Scientist: The target is a BRCT domain-containing protein from Bacillaceae: MKENHSIAGKNFVITGRLSKTRREVASEIIANGGNMMGAVTAKTDYLIIGQRFGNTKTSAAFRHGTYTITEDELYKMIEKEY

The starting nanobody, numbered sequentially along its chain, is: QVQLQESGGGSVQAGGSLRLSCVASGSISSILSMDWYRQAPGKQRELVAGINGDDYPFYGDFVKGRFTISRDNAKNTVYLQMDSLKPEDTAVYYCAALLRLRGGRATYYWGHGTQVTVSS

A model of the two together, with the target as the first chain:
């Protein structure tokens, strides 16, 4: 199976509620070679922003310069091939 | 560019109430949340409250139910209702907007602040 270059080796954090469950989203990211993190750090590549998010992860994303993406943007990245 | 204008600050006796307002103008479509921070002399700026685009509020730990944040989306205005004020609430209160820039990075834009003074 060819790697998904948009996802493989990238570190993801989720904040807020998504349309799919966190387990489903995490499974799709992991299946494409990505990694899930519980907190935003300097090593985090993307913060996925859902609904009803609080301040903790978004303020960390600001401090670390972390890119933010929406659920739709994530699924566009997953749909892309090599 | 976003501009933020705070209002509603002033002096009040302990136990009193104030209502702060923050009006956002400019390129406001990318605002993720509108927040209130405060800074007392000699202390670090700290989160008081915030409200995101789906009207979900969040509060700093010290608030303990005394403050309520709300938003009027039609007026691009966020309100902070402050009740049961204490002398330790004395600070400059800053409105802040967290924006998602075109490249995906998030950044804060800050208002000039409004003074709140609570006397015993």
């Amino acid at each position: 199976m060819k790697e998904n270059h948009s996802i493989a080796g990238k570190n993801f954090v989720i904040t807020g509620r998504l349309s799919k469950t966190r387990r489903e989203v995490a499974s799709e990211i992991i299946a494409n070679g990505g990694n899930m993190m519980g907190a935003v750090t300097a090593k985090t590549d993307y913060l996925i922003i859902g609904q009803r998010f609080g301040n903790t992860k978004t303020s960390a994303a600001f401090r670390h310069g972390t890119y933010t993406i929406t659920e739709d943007e994530l699924y566009k990245m997953i749909e892309k091939e090599y | 560019q976003v501009q933020l204008q705070e209002s509603g600050g002033g002096s009040v006796q302990a136990g009193g109430s104030l209502r702060l307002s923050c009006v956002a103008s400019g390129s406001i479509s990318s605002i993720l949340s509108m927040d209130w921070y405060r800074q007392a002399p000699g202390k670090q700026r700290e989160l008081v409250a915030g409200i995101n685009g789906d009207d979900y509020p969040f509060y700093g730990d010290f608030v303990k139910g005394r403050f309520t944040i709300s938003r009027d989306n039609a007026k691009n205005t966020v309100y902070l209702q402050m009740d049961s004020l204490k002398p330790e609430d004395t600070a400059v209160y800053y409105c802040a907007a967290l924006l998602r820039l075109r490249g995906g990075r998030a950044t804060y834009y800050w208002g000039h602040g409004t003074q709140v003074t609570v006397s015993s």

How does it sit?

Colleague: Every structure and binding label here comes from prediction, with nothing measured. The binder's CDR2 lies along the target's Arg52–Gly54 loop, with framework Leu47 against target Asn55. CDR3 covers the target's helical Thr58 and Phe62 and its Gly65–Thr68 loop, where binder Arg100 and Gly104 hydrogen-bond to Thr68. Arg100 also forms a salt bridge with target Glu73.

Scientist: What's the verdict on F58Y+R105K?

Colleague: Favourable: predicted binding improves, making this the working design. In CDR2, Tyr58 keeps the phenylalanine's packing on target Gly54 and Asn55. In CDR3, Lys105 rests on target Gly65 and Tyr67, as arginine did. Binder Asp35 gains a hydrogen bond to Asn55, which may help, but neither swap can be credited alone.

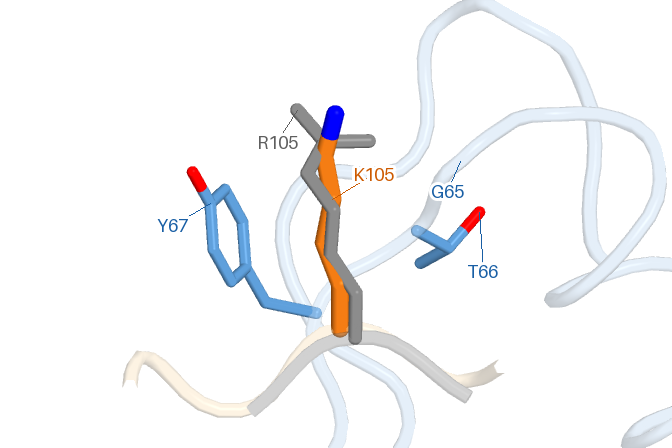
R105K beside target Gly65, Thr66 and Tyr67, with the old side chain gray, the new one orange and target residues blue. Only one of the repeated predictions is pictured each time, with dashes for its possible hydrogen bonds; the discussion ignores those that don't recur across predictions.

Scientist: Choose one label for R100L+G104R: beneficial, detrimental or neutral.

Colleague: Detrimental, by prediction, so we keep the working design. Leucine cannot reproduce Arg100's side-chain hydrogen bonds or salt bridge, and arginine restricts a CDR3 backbone that was flexible at Gly104. The mutant has no reliable pose to show which matters.

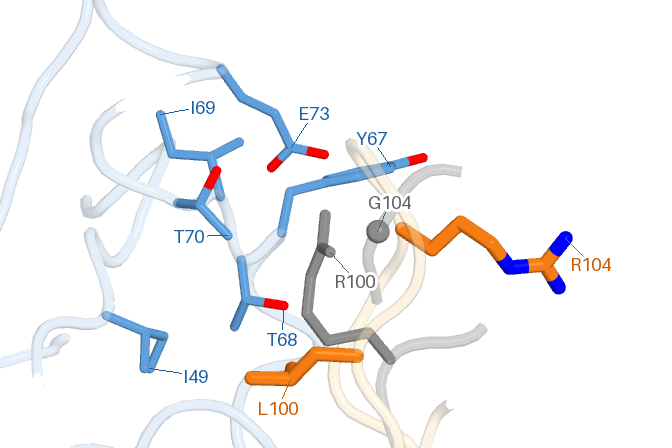
R100L+G104R near target Tyr67, Thr68, Ile69 and Glu73.

Scientist: If N52T+R100L were the only difference from the working design, would binding stay the same?

Colleague: No, it is predicted to fall sharply. Binder Asn52 packs on target Phe53 and hydrogen-bonds to its backbone, so this mutant alters polar contacts in both CDR2 and CDR3. That may be too much at once, though its placement is uncertain.

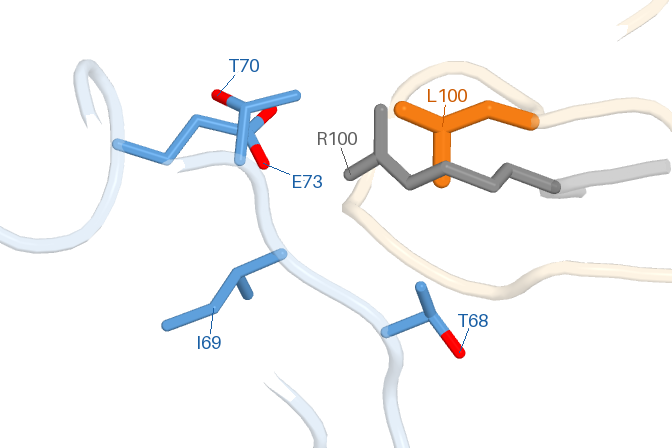
R100L near target Thr68, Ile69, Thr70 and Glu73.

Scientist: Tell me if G103Y+T107H compromises binding.

Colleague: No, predicted binding is intact, though no better, so neither swap stays. Old and new residues alike only graze the target, position 103 at Tyr67 and 107 at Phe62. Binder Ala106 picks up packing on Phe62, to no evident benefit.

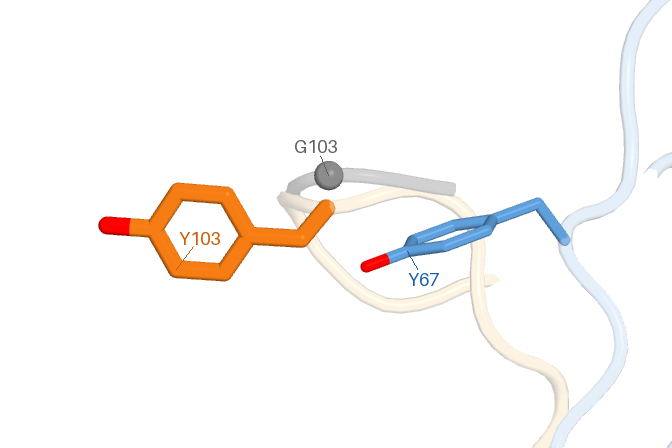
G103Y beside target Tyr67.

Scientist: Is binding preserved in the Y58H+L98T mutant?

Colleague: No, the prediction drops steeply. Binder Tyr58 covers target Gly54 and Asn55, while Leu98 in CDR3 packs on target Thr58. Both replacements are smaller and more polar, so lost packing is plausible, but no dependable pose confirms it.

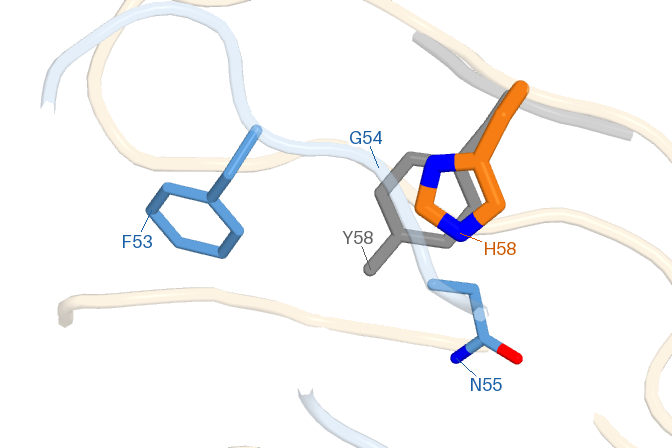
Y58H, laid onto the earlier design's pose, beside target Phe53, Gly54 and Asn55.

Scientist: How does R100L+R102P alter the interaction?

Colleague: It is greatly diminished in the prediction, with no convincing pose. Arg100's polar side chain goes again. Binder Arg102 has no lasting target contact, but proline could distort CDR3 by constraining its backbone.

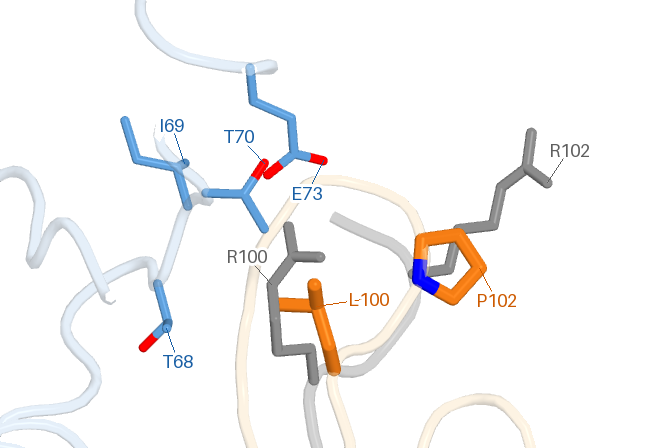
R100L+R102P near target Thr68, Ile69, Thr70 and Glu73.

Scientist: What's the verdict on G104R+A106L?

Colleague: Strongly favourable: predicted binding improves greatly, and both swaps enter the working design. Binder Ala106 touches target Ala61, whereas Leu106 reaches Thr58, Phe62 and Thr68, bridging helix and loop. Arg104 keeps glycine's backbone bonds to Thr68 and adds packing on target Ile69. The added nonpolar contact probably outweighs the loss of binder Asp35's bond to Asn55.

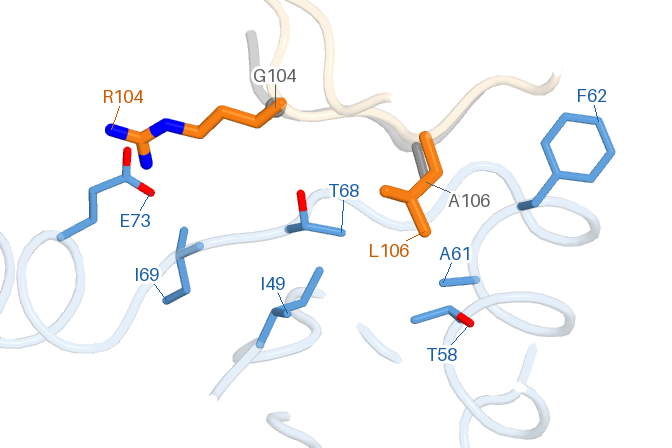
G104R+A106L among target Thr58, Ala61, Phe62, Thr68 and Ile69.

Scientist: Which label fits Y56R+L106A: beneficial, detrimental or neutral?

Colleague: Severely detrimental, as modelled. Alanine removes most of Leu106's bulk. In CDR2, Tyr56 packs on target Arg52 and Phe53, so arginine there could bring two positive charges together. Either might be responsible, as the pose is unresolved.

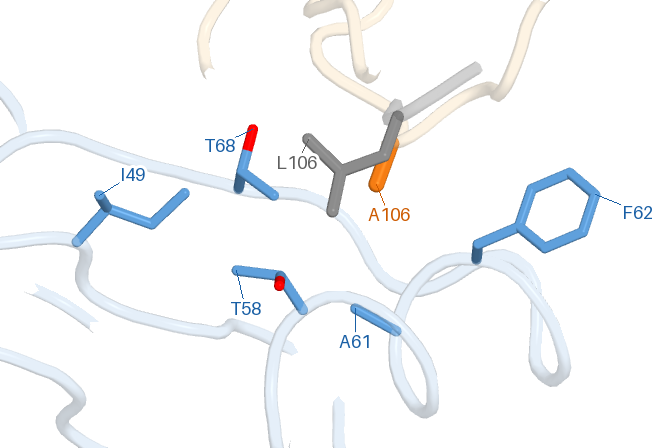
L106A near target Thr58, Ala61, Phe62 and Thr68.

Scientist: With N52T+G103S as the only difference, would binding stay the same?

Colleague: No, it is expected to increase, and both swaps are carried forward. Binder Thr52 loses asparagine's hydrogen bond but still packs on target Phe53, and Leu32 in CDR1 now joins it. Ser103 just brushes target Tyr67, like glycine. Better packing around Phe53 may explain the gain, and threonine's earlier poor showing came with R100L in a different background.

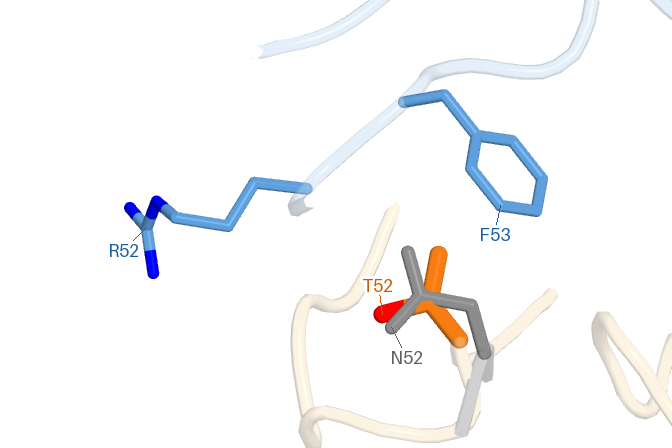
N52T beside target Arg52 and Phe53.

Scientist: Does R100S+L106K compromise binding?

Colleague: Yes, predicted binding is badly compromised. Serine is too short to replace Arg100's salt bridge, and lysine brings a charge to the largely nonpolar patch under Leu106. Without a trustworthy pose, both explanations are inferences.

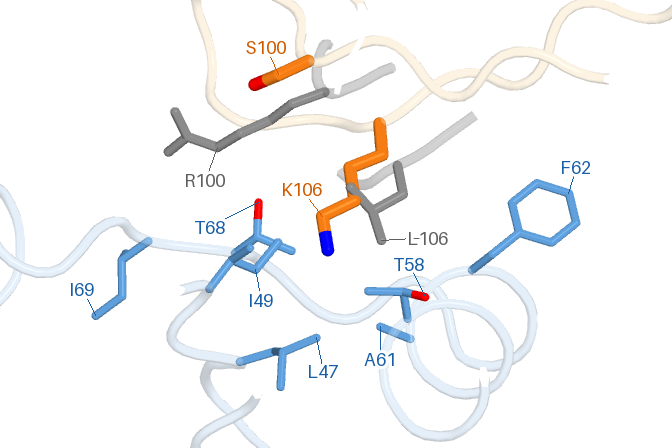
R100S+L106K, laid onto the earlier design's pose, near target Thr58, Phe62, Thr68 and Ile69.

Scientist: Is binding preserved with R100L+S103T?

Colleague: Yes, essentially preserved in the prediction, so the working design stands. Leu100 still packs on target Thr68 but loses the hydrogen bonds and the Glu73 salt bridge. Thr103 stays peripheral. Binder Leu98 gains target Phe53, Lys105 bonds to Gly65's backbone, and Arg104 rearranges its bonding to Thr68. So Arg100 is dispensable here, perhaps because Leu106 now helps secure CDR3.

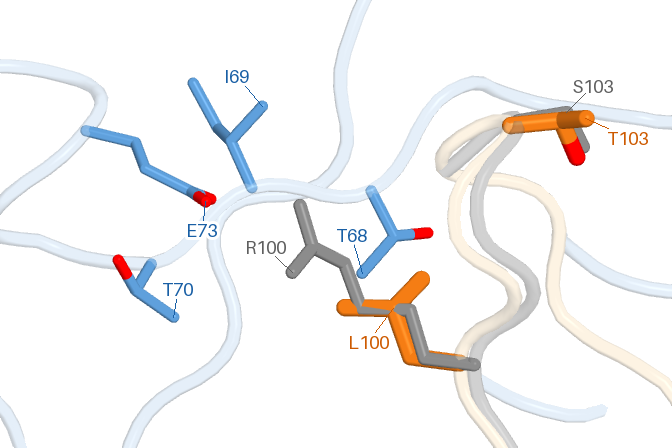
R100L+S103T near target Thr68, Ile69, Thr70 and Glu73.

Scientist: How does D54W+R104I alter the interaction?

Colleague: It is predicted to be much weaker. Binder Asp54 packs on target Gln51 and Arg52 and hydrogen-bonds to Arg52's backbone, while bulky, uncharged Trp54 retains only Gln51. Ile104 keeps the backbone bonds to target Thr68 and adds packing on Tyr67. The visible loss is in CDR2, though removing Arg104 may contribute.

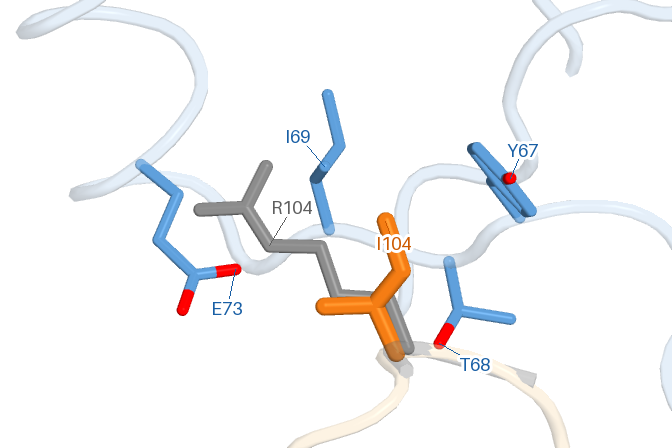
R104I near target Tyr67, Thr68, Ile69 and Glu73.

Scientist: And the verdict on R104M+K105W?

Colleague: Unfavourable, with weaker predicted binding. Met104 also holds the Thr68 backbone bonds and packs on target Tyr67. Trp105 keeps Tyr67 but loses lysine's contact with target Gly65. That loss could matter, as could removing two positive charges from CDR3.

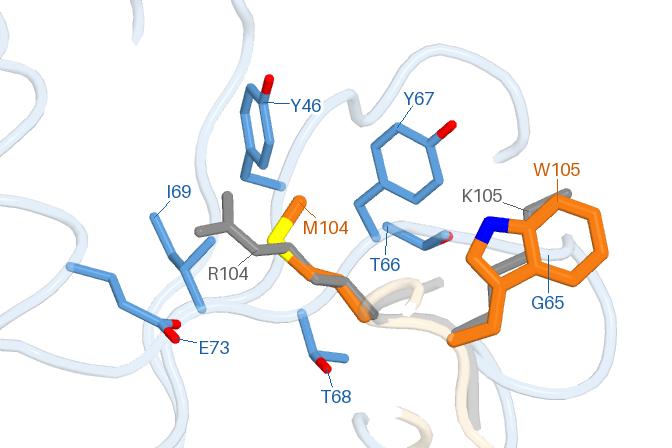
R104M+K105W near target Gly65, Tyr67, Thr68 and Glu73.

Scientist: Choose a label for Y58D+R100H.

Colleague: Detrimental, by a large predicted margin, and the mutant cannot be placed confidently. Aspartate replaces the binder's ring over target Gly54 and Asn55 with a small charged group, and histidine lacks Arg100's reach. Since this design tolerates leucine at 100, I suspect the lost ring more.

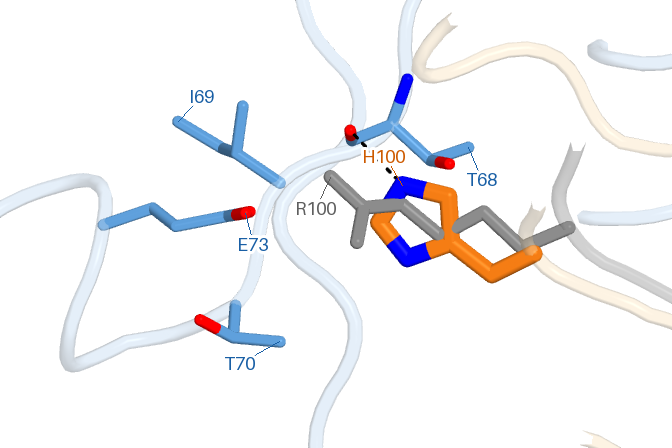
R100H near target Thr68, Ile69, Thr70 and Glu73.

Scientist: Would binding stay the same with Y58W+R100L?

Colleague: Yes, it is predicted to stay about level, so neither swap is kept. Trp58 retains target Gly54 and Asn55 and extends to Phe53, while Leu100 again keeps only its Thr68 packing. Binder Leu98 gains Phe53, and Arg104 gains Tyr67 and shifts its Thr68 bonding. A large aromatic seems to suit binder position 58.

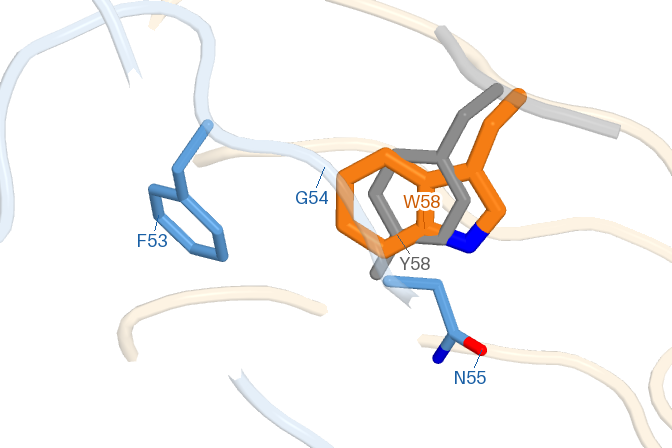
Y58W beside target Phe53, Gly54 and Asn55.

Scientist: Tell me if T52K+Y56R compromises binding.

Colleague: Yes, heavily, in the prediction. Binder Lys52 packs on target Phe53, as threonine does, and adds a bond to its backbone. But Arg56 loses tyrosine's Phe53 contact and lies close to target Arg52, where the like charges probably repel. Binder Ser33 also loses Phe53, and framework Tyr37 and Leu47 lose target Asn55.

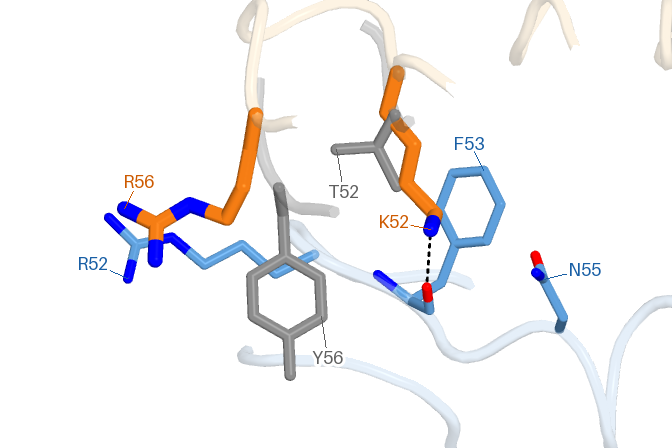
T52K+Y56R near target Arg52, Phe53 and Asn55.

Scientist: Which design is best overall?

Colleague: The working design, carrying N52T+F58Y+G103S+G104R+R105K+A106L. Its modelled interface is confident, and its predicted binding is far better than the start's: QVQLQESGGGSVQAGGSLRLSCVASGSISSILSMDWYRQAPGKQRELVAGITGDDYPYYGDFVKGRFTISRDNAKNTVYLQMDSLKPEDTAVYYCAALLRLRSRKLTYYWGHGTQVTVSS

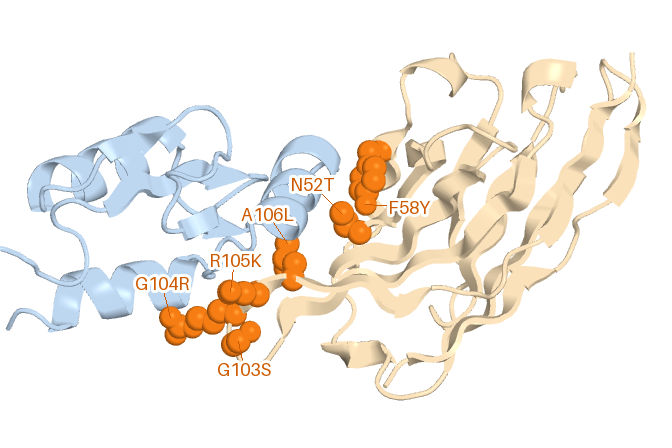
The final complex, with the target pale blue, the binder pale orange and side chains that differ from the start as orange spheres.

Scientist: So what does this target want from a binder?

Colleague: The predictions favour covering two patches, though paired swaps make each position's role an inference. On the target's Gln51–Asn55 stretch, they favour binder Leu32, Ser33 and compact Thr52 around Phe53, Asp54 and Tyr56 against Arg52, and a large aromatic at binder position 58, with framework Tyr37 and Leu47 meeting Asn55.

On the target's helix and Gly65–Thr68 loop, they favour hydrophobic leucines at binder positions 98 and 106, Arg104 with its backbone bonded to Thr68, and slender Lys105 along Gly65 and Tyr67. Binder position 103 is permissive, and Arg100 can give way to leucine in the improved design, without gain.

They disfavour mutants that put positive charge beside target Arg52, shrink or charge binder Leu106, trade the binder's Asp54 or Lys105 for tryptophan, or place a smaller polar residue at binder position 58.